Engineer: The target is the bacterial ribosomal silencing factor RsfS: MTLDELTHLAAEAIDDLKGRDLRQLEVADLTSVTDRMLLVTGTSNRHVKSIANAVIMASKQSGRRPLGIEGLDQAEWVLVDLGDVVVHVMTAQSRAFYQLEKLWSAPGEGDISEPEAGSEDLGAGS

The starting antibody Fv is: VH: QVQLQQSGPELEKPGASVKISCKASGYIGTIRLINWVKQSHGKSLEWIGLISLRRGGASYNQKFRGKATLTVDKSSSTAYMDLLSLTSEDSAVYFCARMPLVPSTDDYWGSGTPVTVSS VL: DIELTQSPAIMSASPGEKVTMTCSASSSINYVHWYQQKSGTSPKRWIYDTSKLASGVPGRFSGSGSGNSYSLTISSVEAEDDATYYCQQSIGFLLTFGSGTKVEIK

Co-folded model of the target and the binder:
């Protein structure tokens, strides 16, 4: 399954559950963790869980189990690892709090900062 | 379920190099970032860097560039750290840790690998 | 670089006492995590996102703060709380641990 096909599969599941403010980030040049991140807002913890479960089910139905899932129980921030795509389903409060978009925005989305020396991949580990 | 098994204690001379390992077992199929943390005797924790067990890419604390090199054997789910040009300041316990990106998820730490650099 | 300075470095307390330790950041940050490390063991995440307790952490622990100043409080210490506590931040993909506060229970 190509990167774009995997992204489409996840995005359709998100849209079917009416996920809000879906953002796609190209992160291959910023981190070694994955190639693409999808960020989406659920309107409640229950809605966050529902969106995440829809992504999980869509991945399973395509014959591709998620590689991992974090945060599903609390559903404030759920991470679904699809390998080359990582999906972040968050409440609006969590999304504003962690500011993942600010950390991993693609350089071409309004700013060109390609000549960075020290091209280190920094993990957001924790 | 995740277990991180670290290699045993090392005793080395100044100027030598050492390679320590961290084998992940019991859980496959998640984001597999292994963090490395140094703890000098009676000192605080220092983050060295991280590596992906799945993709092999590493990121370093700038302080440790040139001192530490992180590698992975994907087939055995084992992360390695090479410490180069050892000095007495490298004497420490080195931990590997699976620190989830979502902070509400529990972390997992290895038991630590003591490295002693004798003068 | 962000530096996290913890105070005090060492404290003693008797069972039942309230203790508070602080973590000062060299520049403003959004949150800290706290780790507990008992003697001879590995660290474990204890409090995350400044104030949320990790799984299994007793309710006598609390965290607070914003900007440059964060604190961990134990409302009524118990013998099992004898440990070193570290604050930690992860801004700009970098992880930084604080200097640590060792709590000794008499």
């Amino acid at each position: 399954m190509t990167l774009d096909e995997l992204t489409h599969l996840a995005a359709e599941a998100i849209d079917d559950l009416k996920g809000r403010d879906l953002r796609q980030l190209e992160v291959a040049d910023l981190t070694s963790v994955t190639d693409r991140m999808l960020l989406v807002t659920g309107t409640s913890n229950r809605h966050v869980k529902s969106i995440a479960n829809a992504v999980i089910m869509a991945s399973k139905q395509s014959g591709r189990r998620p590689l991992g899932i974090e945060g599903l129980d609390q559903a404030e921030w759920v991470l679904v690892d699809l390998g080359d795509v990582v999906v972040h389903v968050m409440t609006a409060q969590s999304r504003a709090f962690y500011q993942l978009e600010k950390l991993w925005s693609a350089p071409g989305e309004g700013d060109i900062s390609e000549p960075e020396a020290g091209s280190e991949d920094l993990g957001a580990g924790s | 379920q995740v277990q991180l098994q670290q290699s045993g204690p090392e005793l080395e001379k100044p100027g030598a190099s050492v390679k320590i390992s961290c084998k992940a077992s019991g859980y496959i199929g998640t984001i597999r970032l292994i963090n490395w943390v140094k703890q000098s005797h009676g000192k605080s924790l220092e983050w060295i860097g991280l590596i992906s067990l799945r993709r092999g890419g590493a990121s370093y604390n700038q302080k440790f560039r040139g001192k530490a090199t992180l590698t992975v054997d994907k087939s055995s789910s084992t992360a390695y750290m090479d410490l180069l040009s050892l000095t007495s300041e490298d004497s420490a316990v080195y931990f590997c840790a699976r620190m989830p990106l979502v902070p509400s998820t529990d972390d997992y730490w290895g038991s630590g690998t003591p490295v002693t650099v004798s003068s | 670089d962000i530096e996290l300075t913890q105070s005090p470095a060492i404290m003693s307390a008797s069972p039942g006492e309230k203790v508070t330790m602080t973590c000062s950041a060299s520049s403003s940050i959004n949150y800290v995590h706290w780790y507990q490390q008992k003697s001879g063991t590995s660290p474990k995440r204890w409090i995350y996102d400044t104030s949320k307790l990790a799984s299994g952490v007793p309710g006598r622990f609390s965290g607070s703060g914003s900007g440059n100043s964060y604190s961990l409080t134990i409302s009524s210490v118990e013998a099992e709380d004898d440990a070193t506590y570290y604050c930690q931040q992860s801004i700009g993909f970098l992880l930084t641990f604080g200097s640590g506060t060792k709590v000794e229970i008499k």

Analyst: All structures and outcomes here are computed predictions, untested by experiment.

Engineer: Numbering runs sequentially along each chain, with H: for heavy, L: for light and no prefix for the target. The first trial, H:P103V, replaces a CDR-H3 proline resting on Trp77 and Tyr98. Is binding predicted to tighten?

Analyst: No, it is about as tight, so the starting design remains the reference. Valine keeps only Tyr98, and the pose shifts. Gains elsewhere, including a salt bridge from H:Arg54 to Asp81, may offset the loss.

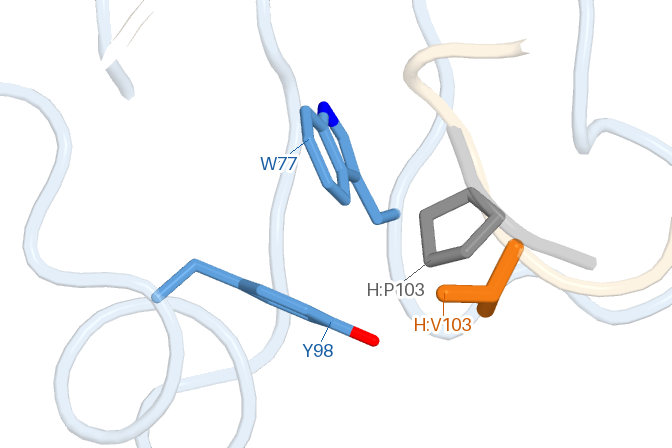
H:P103V beside Trp77 and Tyr98, with the old side chain gray, the new one orange and target residues blue. Only one of the repeated predictions is pictured each time, with dashes for its possible hydrogen bonds; only those that persist from model to model count as bonds in the text.

Engineer: Next come H:G29F and H:I31L in CDR-H1, with H:A58T in CDR-H2. H:Gly29 has no stable contact, H:Ala58 grazes Ser32, and H:Ile31 lies against Val33 and Leu79, its backbone hydrogen-bonding to Asp81. Would the grip loosen?

Analyst: No, the predicted grip is about the same. Leucine retains Val33 and Asp81 but loses Leu79. The other two new side chains only brush the target, probably adding little.

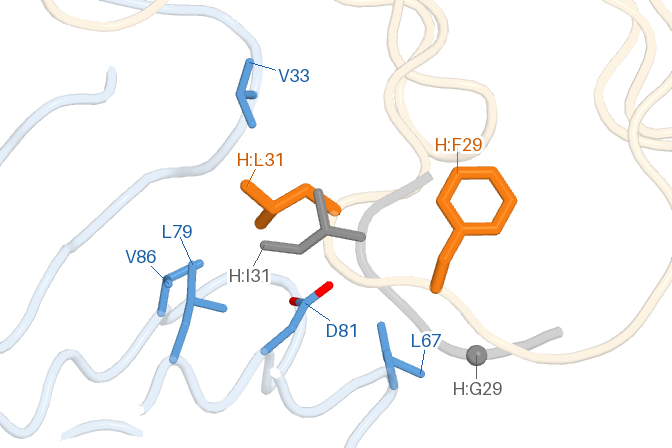
H:I31L and H:G29F with Val33, Leu67, Leu79 and Asp81.

Engineer: H:I31F and H:P103L revisit those hydrophobic contacts, while H:G57L replaces a CDR-H2 glycine whose backbone bonds to Ser32. True or false: this would outperform the reference.

Analyst: False, it is predicted to do far worse. No reliable pose emerges, so contacts cannot explain it. Crowding is conceivable, but no single substitution can be blamed.

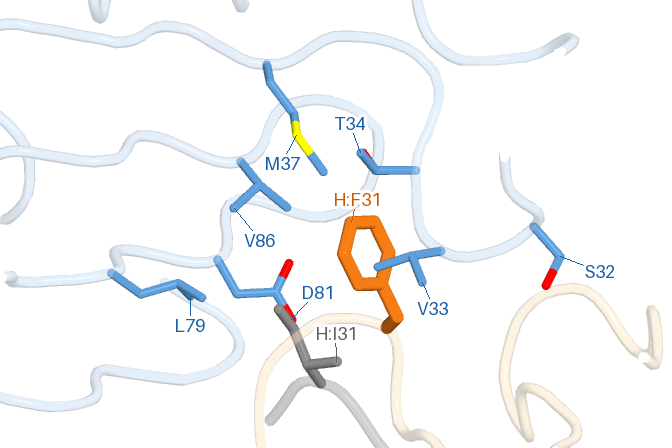
H:I31F laid onto the reference pose, near Val33, Leu79 and Asp81.

Engineer: H:S104R lengthens a CDR-H3 residue that skims Gly71 and Gln74. Does it bind more tightly?

Analyst: No, predicted binding is similar. Arginine settles against Gln74, but bonds elsewhere rearrange, and a salt bridge to Glu76 disappears, perhaps cancelling the gain.

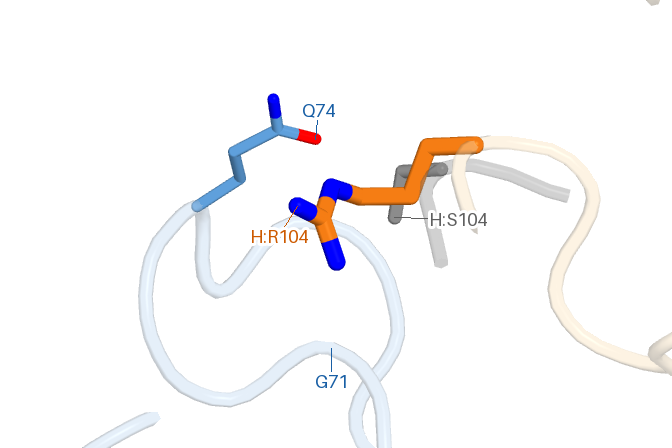
H:S104R beside Gly71 and Gln74.

Engineer: H:R55G removes a CDR-H2 arginine that forms salt bridges with Asp35 and Asp84, bonds to Ser32's backbone and contacts Val33 and Thr34. L:L94F changes a CDR-L3 residue without lasting contacts. Would the pair lose grip?

Analyst: No, the modelled grip holds. Glycine loses those contacts, and phenylalanine just reaches Leu30. The shifted pose adds hydrogen bonds to Thr31 and Ser32, which may compensate.

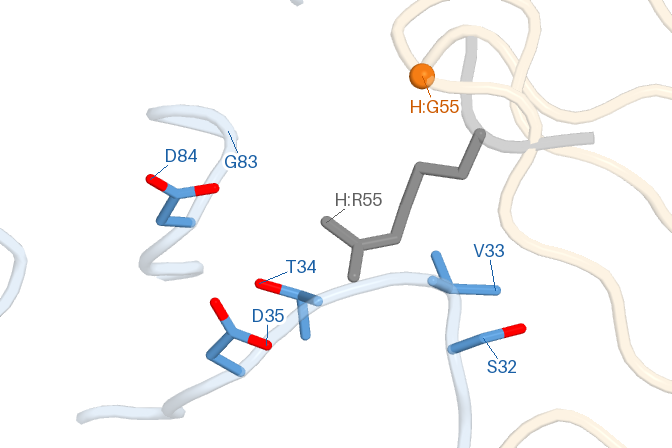
H:R55G with Ser32, Val33, Asp35 and Asp84.

Engineer: L:N30T alters a CDR-L1 residue grazing Phe97 and Gln99, and L:F93I removes a CDR-L3 ring lying on Trp104. True or false: this would beat the reference.

Analyst: False, the prediction is roughly a tie. Threonine brushes Phe97, and isoleucine brushes Thr31 and Trp104, suggesting the ring is dispensable here.

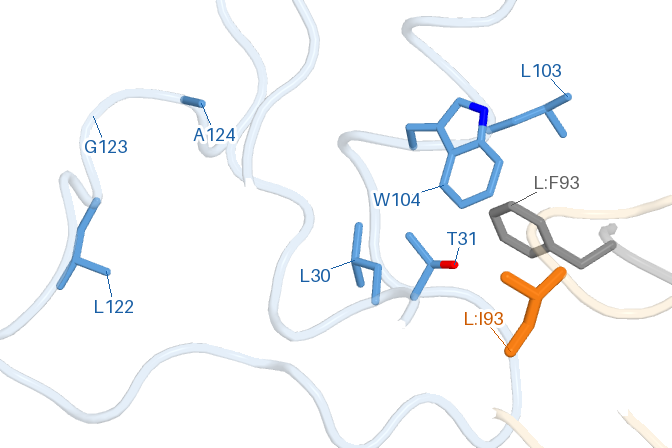
L:F93I near Thr31, Leu103 and Trp104.

Engineer: Now take H:L101F and H:S104A in CDR-H3, with L:Y31P in CDR-L1. H:Leu101 contacts Leu79, H:Ser104 skims Gly71 and Gln74, and L:Tyr31 rests against Phe97 and Tyr98. Is binding tighter?

Analyst: No, it is predicted to be weaker. Phenylalanine adds His88, alanine grazes Gln74, and proline still meets both aromatics. The contacts don't explain the decline, though proline might fit those rings less well than tyrosine.

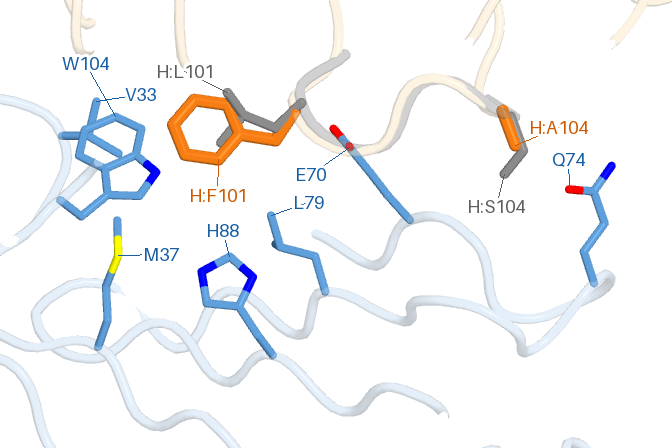
H:L101F and H:S104A with Gln74, Leu79 and His88.

Engineer: H:M99E puts a charge at a CDR-H3 position with no stable target contact. Would the grip slip?

Analyst: No, the expected grip hardly changes, probably because glutamate finds no steady partner either.

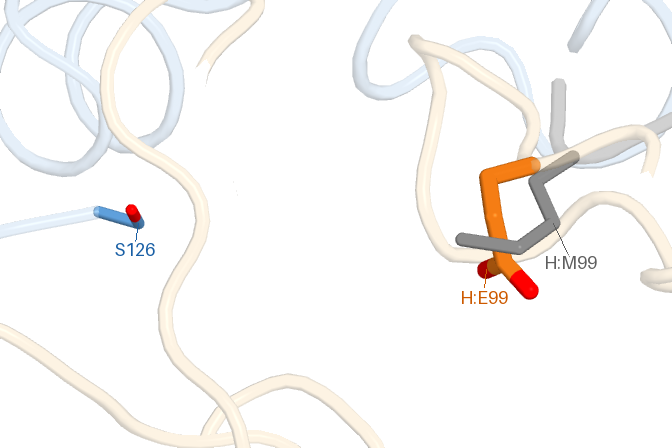
H:M99E with the target's Ser126.

Engineer: H:S104H puts a ring where serine skims Gly71 and Gln74. True or false: it would outperform the reference.

Analyst: False, they come out about level in prediction. Histidine sits more firmly against both, but H:Val102 loses its backbone bond to Glu70, possibly an even trade.

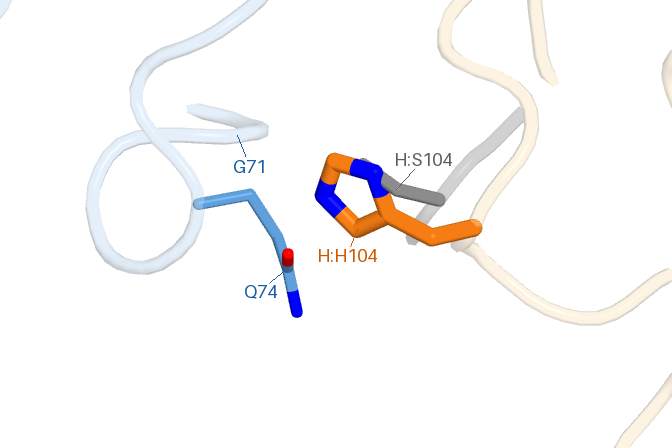
H:S104H beside Gly71 and Gln74.

Engineer: L:K52R replaces the CDR-L2 lysine that forms the salt bridge to Glu76. Does it bind more tightly?

Analyst: No, about as tightly in the prediction. Arginine preserves the charge and the bridge, which likely explains the tie.

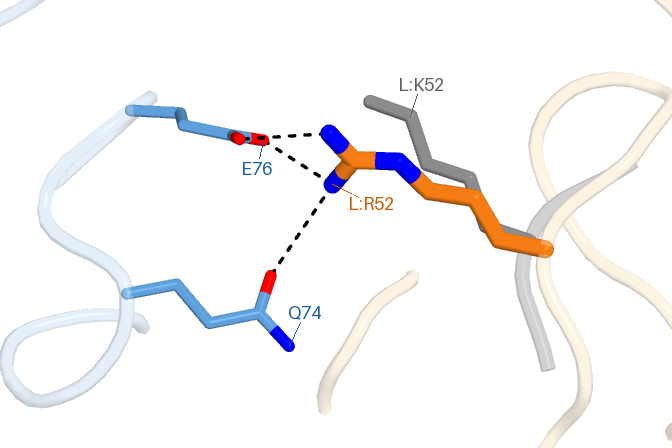
L:K52R near Gln74 and Glu76.

Engineer: L:Y31L replaces the tyrosine against Phe97 and Tyr98, alongside L:L94F at the leucine lacking steady contacts. Would this lose grip?

Analyst: Yes, the predicted grip loosens. L:Leu31 still meets both rings, and L:Phe94 grazes Asp121. Both variants lacking L:Tyr31 fare worse, suggesting its aromatic ring matters, although neither isolates it.

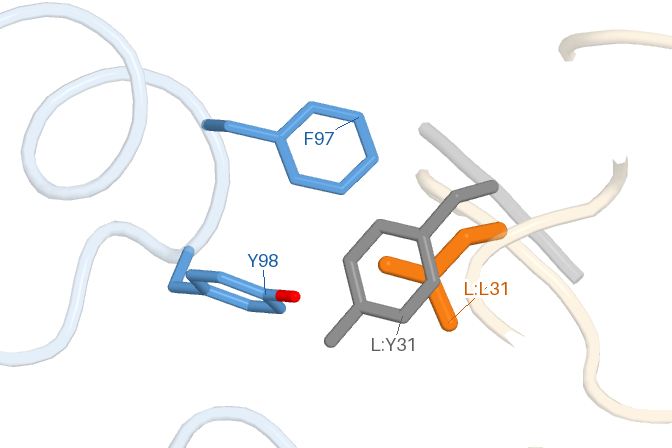
L:Y31L beside Phe97 and Tyr98.

Engineer: L:D49M replaces a CDR-L2 aspartate that touches those same rings and hydrogen-bonds to Tyr98. True or false: it would bind better.

Analyst: False, it is expected to underperform. Methionine keeps the packing without the hydrogen bond, and H:Ile31 loses Val33 and Asp81 as the pose moves. The aspartate may help position the whole binder.

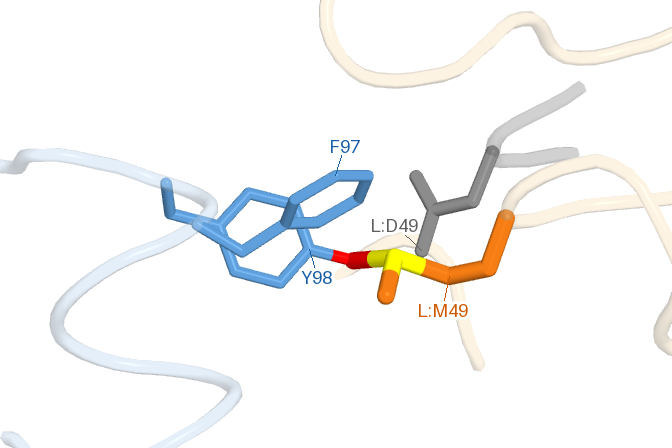
L:D49M beside Phe97 and Tyr98.

Engineer: Still on the starting design, take H:I31L, H:S104L and L:G92F. H:Ile31 meets Val33, Leu79 and Asp81, H:Ser104 skims Gly71 and Gln74, and L:Gly92 in CDR-L3 grazes Leu103. Is binding tighter?

Analyst: Yes, predicted binding tightens, and this becomes the reference. H:Leu31 rests on Asp81, H:Leu104 on Gln74, and L:Phe92 on Met37 and Leu103, while the shifted pose exchanges several polar bonds. Covering hydrophobic surface with the new ring plausibly helps, but the three contributions cannot be separated.

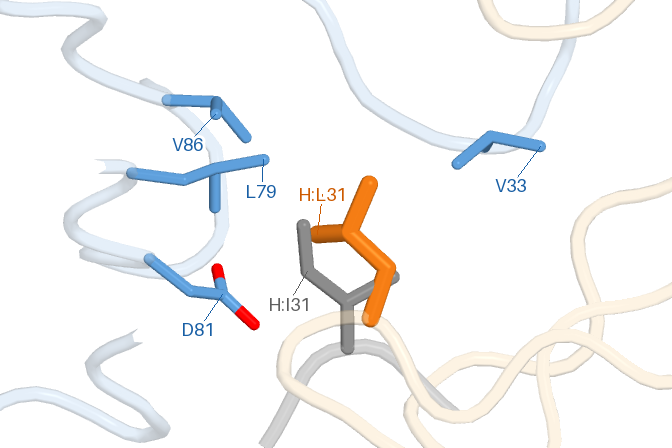
H:I31L with Val33, Leu79, Asp81 and Val86.

Engineer: Next are H:L31S, H:S59F and H:V102A. H:Leu31 touches Asp81, H:Ser59 in CDR-H2 hydrogen-bonds to Thr31, and H:Val102 in CDR-H3 nestles against Glu70, Trp77 and Leu79. Would the grip loosen?

Analyst: Yes, greatly in the prediction, so the reference stays. There is no dependable pose to interpret. Shrinking two hydrophobic side chains and replacing a hydroxyl with a ring could each hurt.

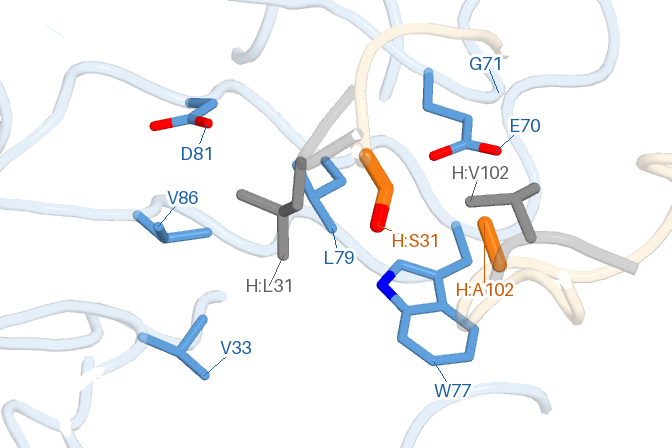
H:V102A and H:L31S with Glu70, Trp77, Leu79 and Asp81.

Engineer: H:V102R alone replaces that valine against Glu70, Trp77 and Leu79. True or false: it would outperform the reference.

Analyst: True, it is predicted to bind better and is carried forward. Arginine lies along Glu70 and Trp77 and hydrogen-bonds to Trp77's backbone, although its loop neighbors lose some packing. Its long stem probably preserves nonpolar contact while its positive tip suits the acidic surroundings.

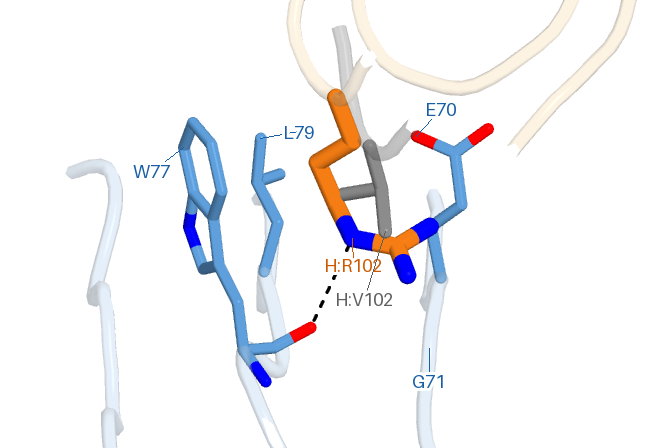
H:V102R with Glu70, Trp77 and Leu79.

Engineer: H:S59D changes the serine bonded to Thr31, and L:I91V shortens a CDR-L3 residue against Lys102 and Leu103. Does the pair bind more tightly?

Analyst: Yes, modelled binding tightens, and both substitutions are kept. Aspartate hydrogen-bonds to Thr31 and Ser32, including Ser32's backbone, while valine only brushes Leu103. H:Leu31 gains Val33, Leu79 and Val86, though H:Arg98 loses its salt bridge to Glu70. The added hydrogen bonding may help, but neither substitution is tried alone.

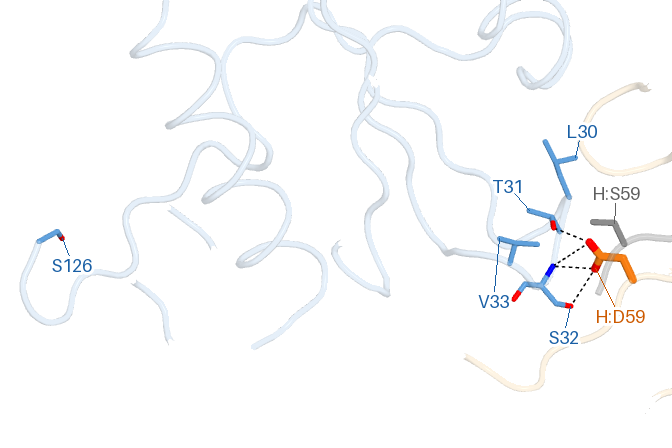
H:S59D near Thr31 and Ser32.

Engineer: Which design is best overall?

Analyst: The one carrying H:I31L, H:S59D, H:V102R, H:S104L, L:I91V and L:G92F. It has a confidently modelled interface and is predicted to bind far better than the start: VH: QVQLQQSGPELEKPGASVKISCKASGYIGTLRLINWVKQSHGKSLEWIGLISLRRGGADYNQKFRGKATLTVDKSSSTAYMDLLSLTSEDSAVYFCARMPLRPLTDDYWGSGTPVTVSS VL: DIELTQSPAIMSASPGEKVTMTCSASSSINYVHWYQQKSGTSPKRWIYDTSKLASGVPGRFSGSGSGNSYSLTISSVEAEDDATYYCQQSVFFLLTFGSGTKVEIK

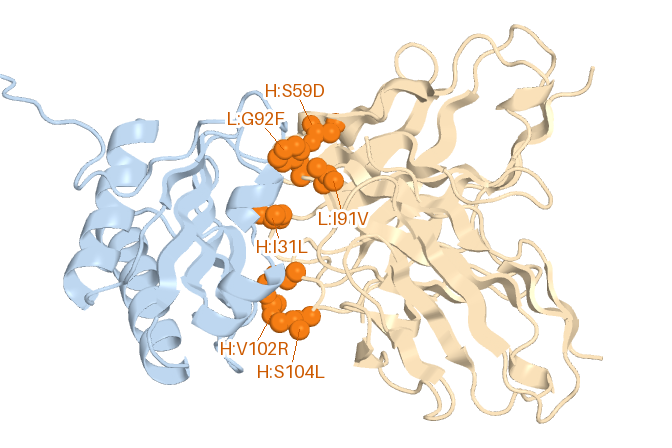
The final complex, with the target pale blue, the binder pale orange and substituted side chains as orange spheres.

Engineer: What does this target want from a binder?

Analyst: The predictions favor hydrophobic packing bordered by well-placed polar groups. On the heavy chain, that means an aliphatic residue like H:Leu31 against Val33, Leu79 and Val86, and a hydrogen-bond acceptor like H:Asp59 at Thr31 and Ser32. The long, positive H:Arg102, the only gain shown in isolation, reaches Trp77 and finally forms a salt bridge with Glu70. H:Arg54 and H:Arg55 pair with target aspartates, though one variant tolerates losing the latter.

On the light chain, they favor aromatic L:Tyr31 and hydrogen-bonding L:Asp49 at Phe97 and Tyr98, plus a bulky hydrophobe like L:Phe92, which ends up against Leu30 and Trp104.

They argue against making L:Asp49 nonpolar and, less certainly, replacing L:Tyr31. Both of the largest setbacks put phenylalanine or serine at heavy position 31, alongside other substitutions, so those combinations are best avoided. Simply enlarging H:Ser104 to arginine or histidine adds contact without a predicted benefit.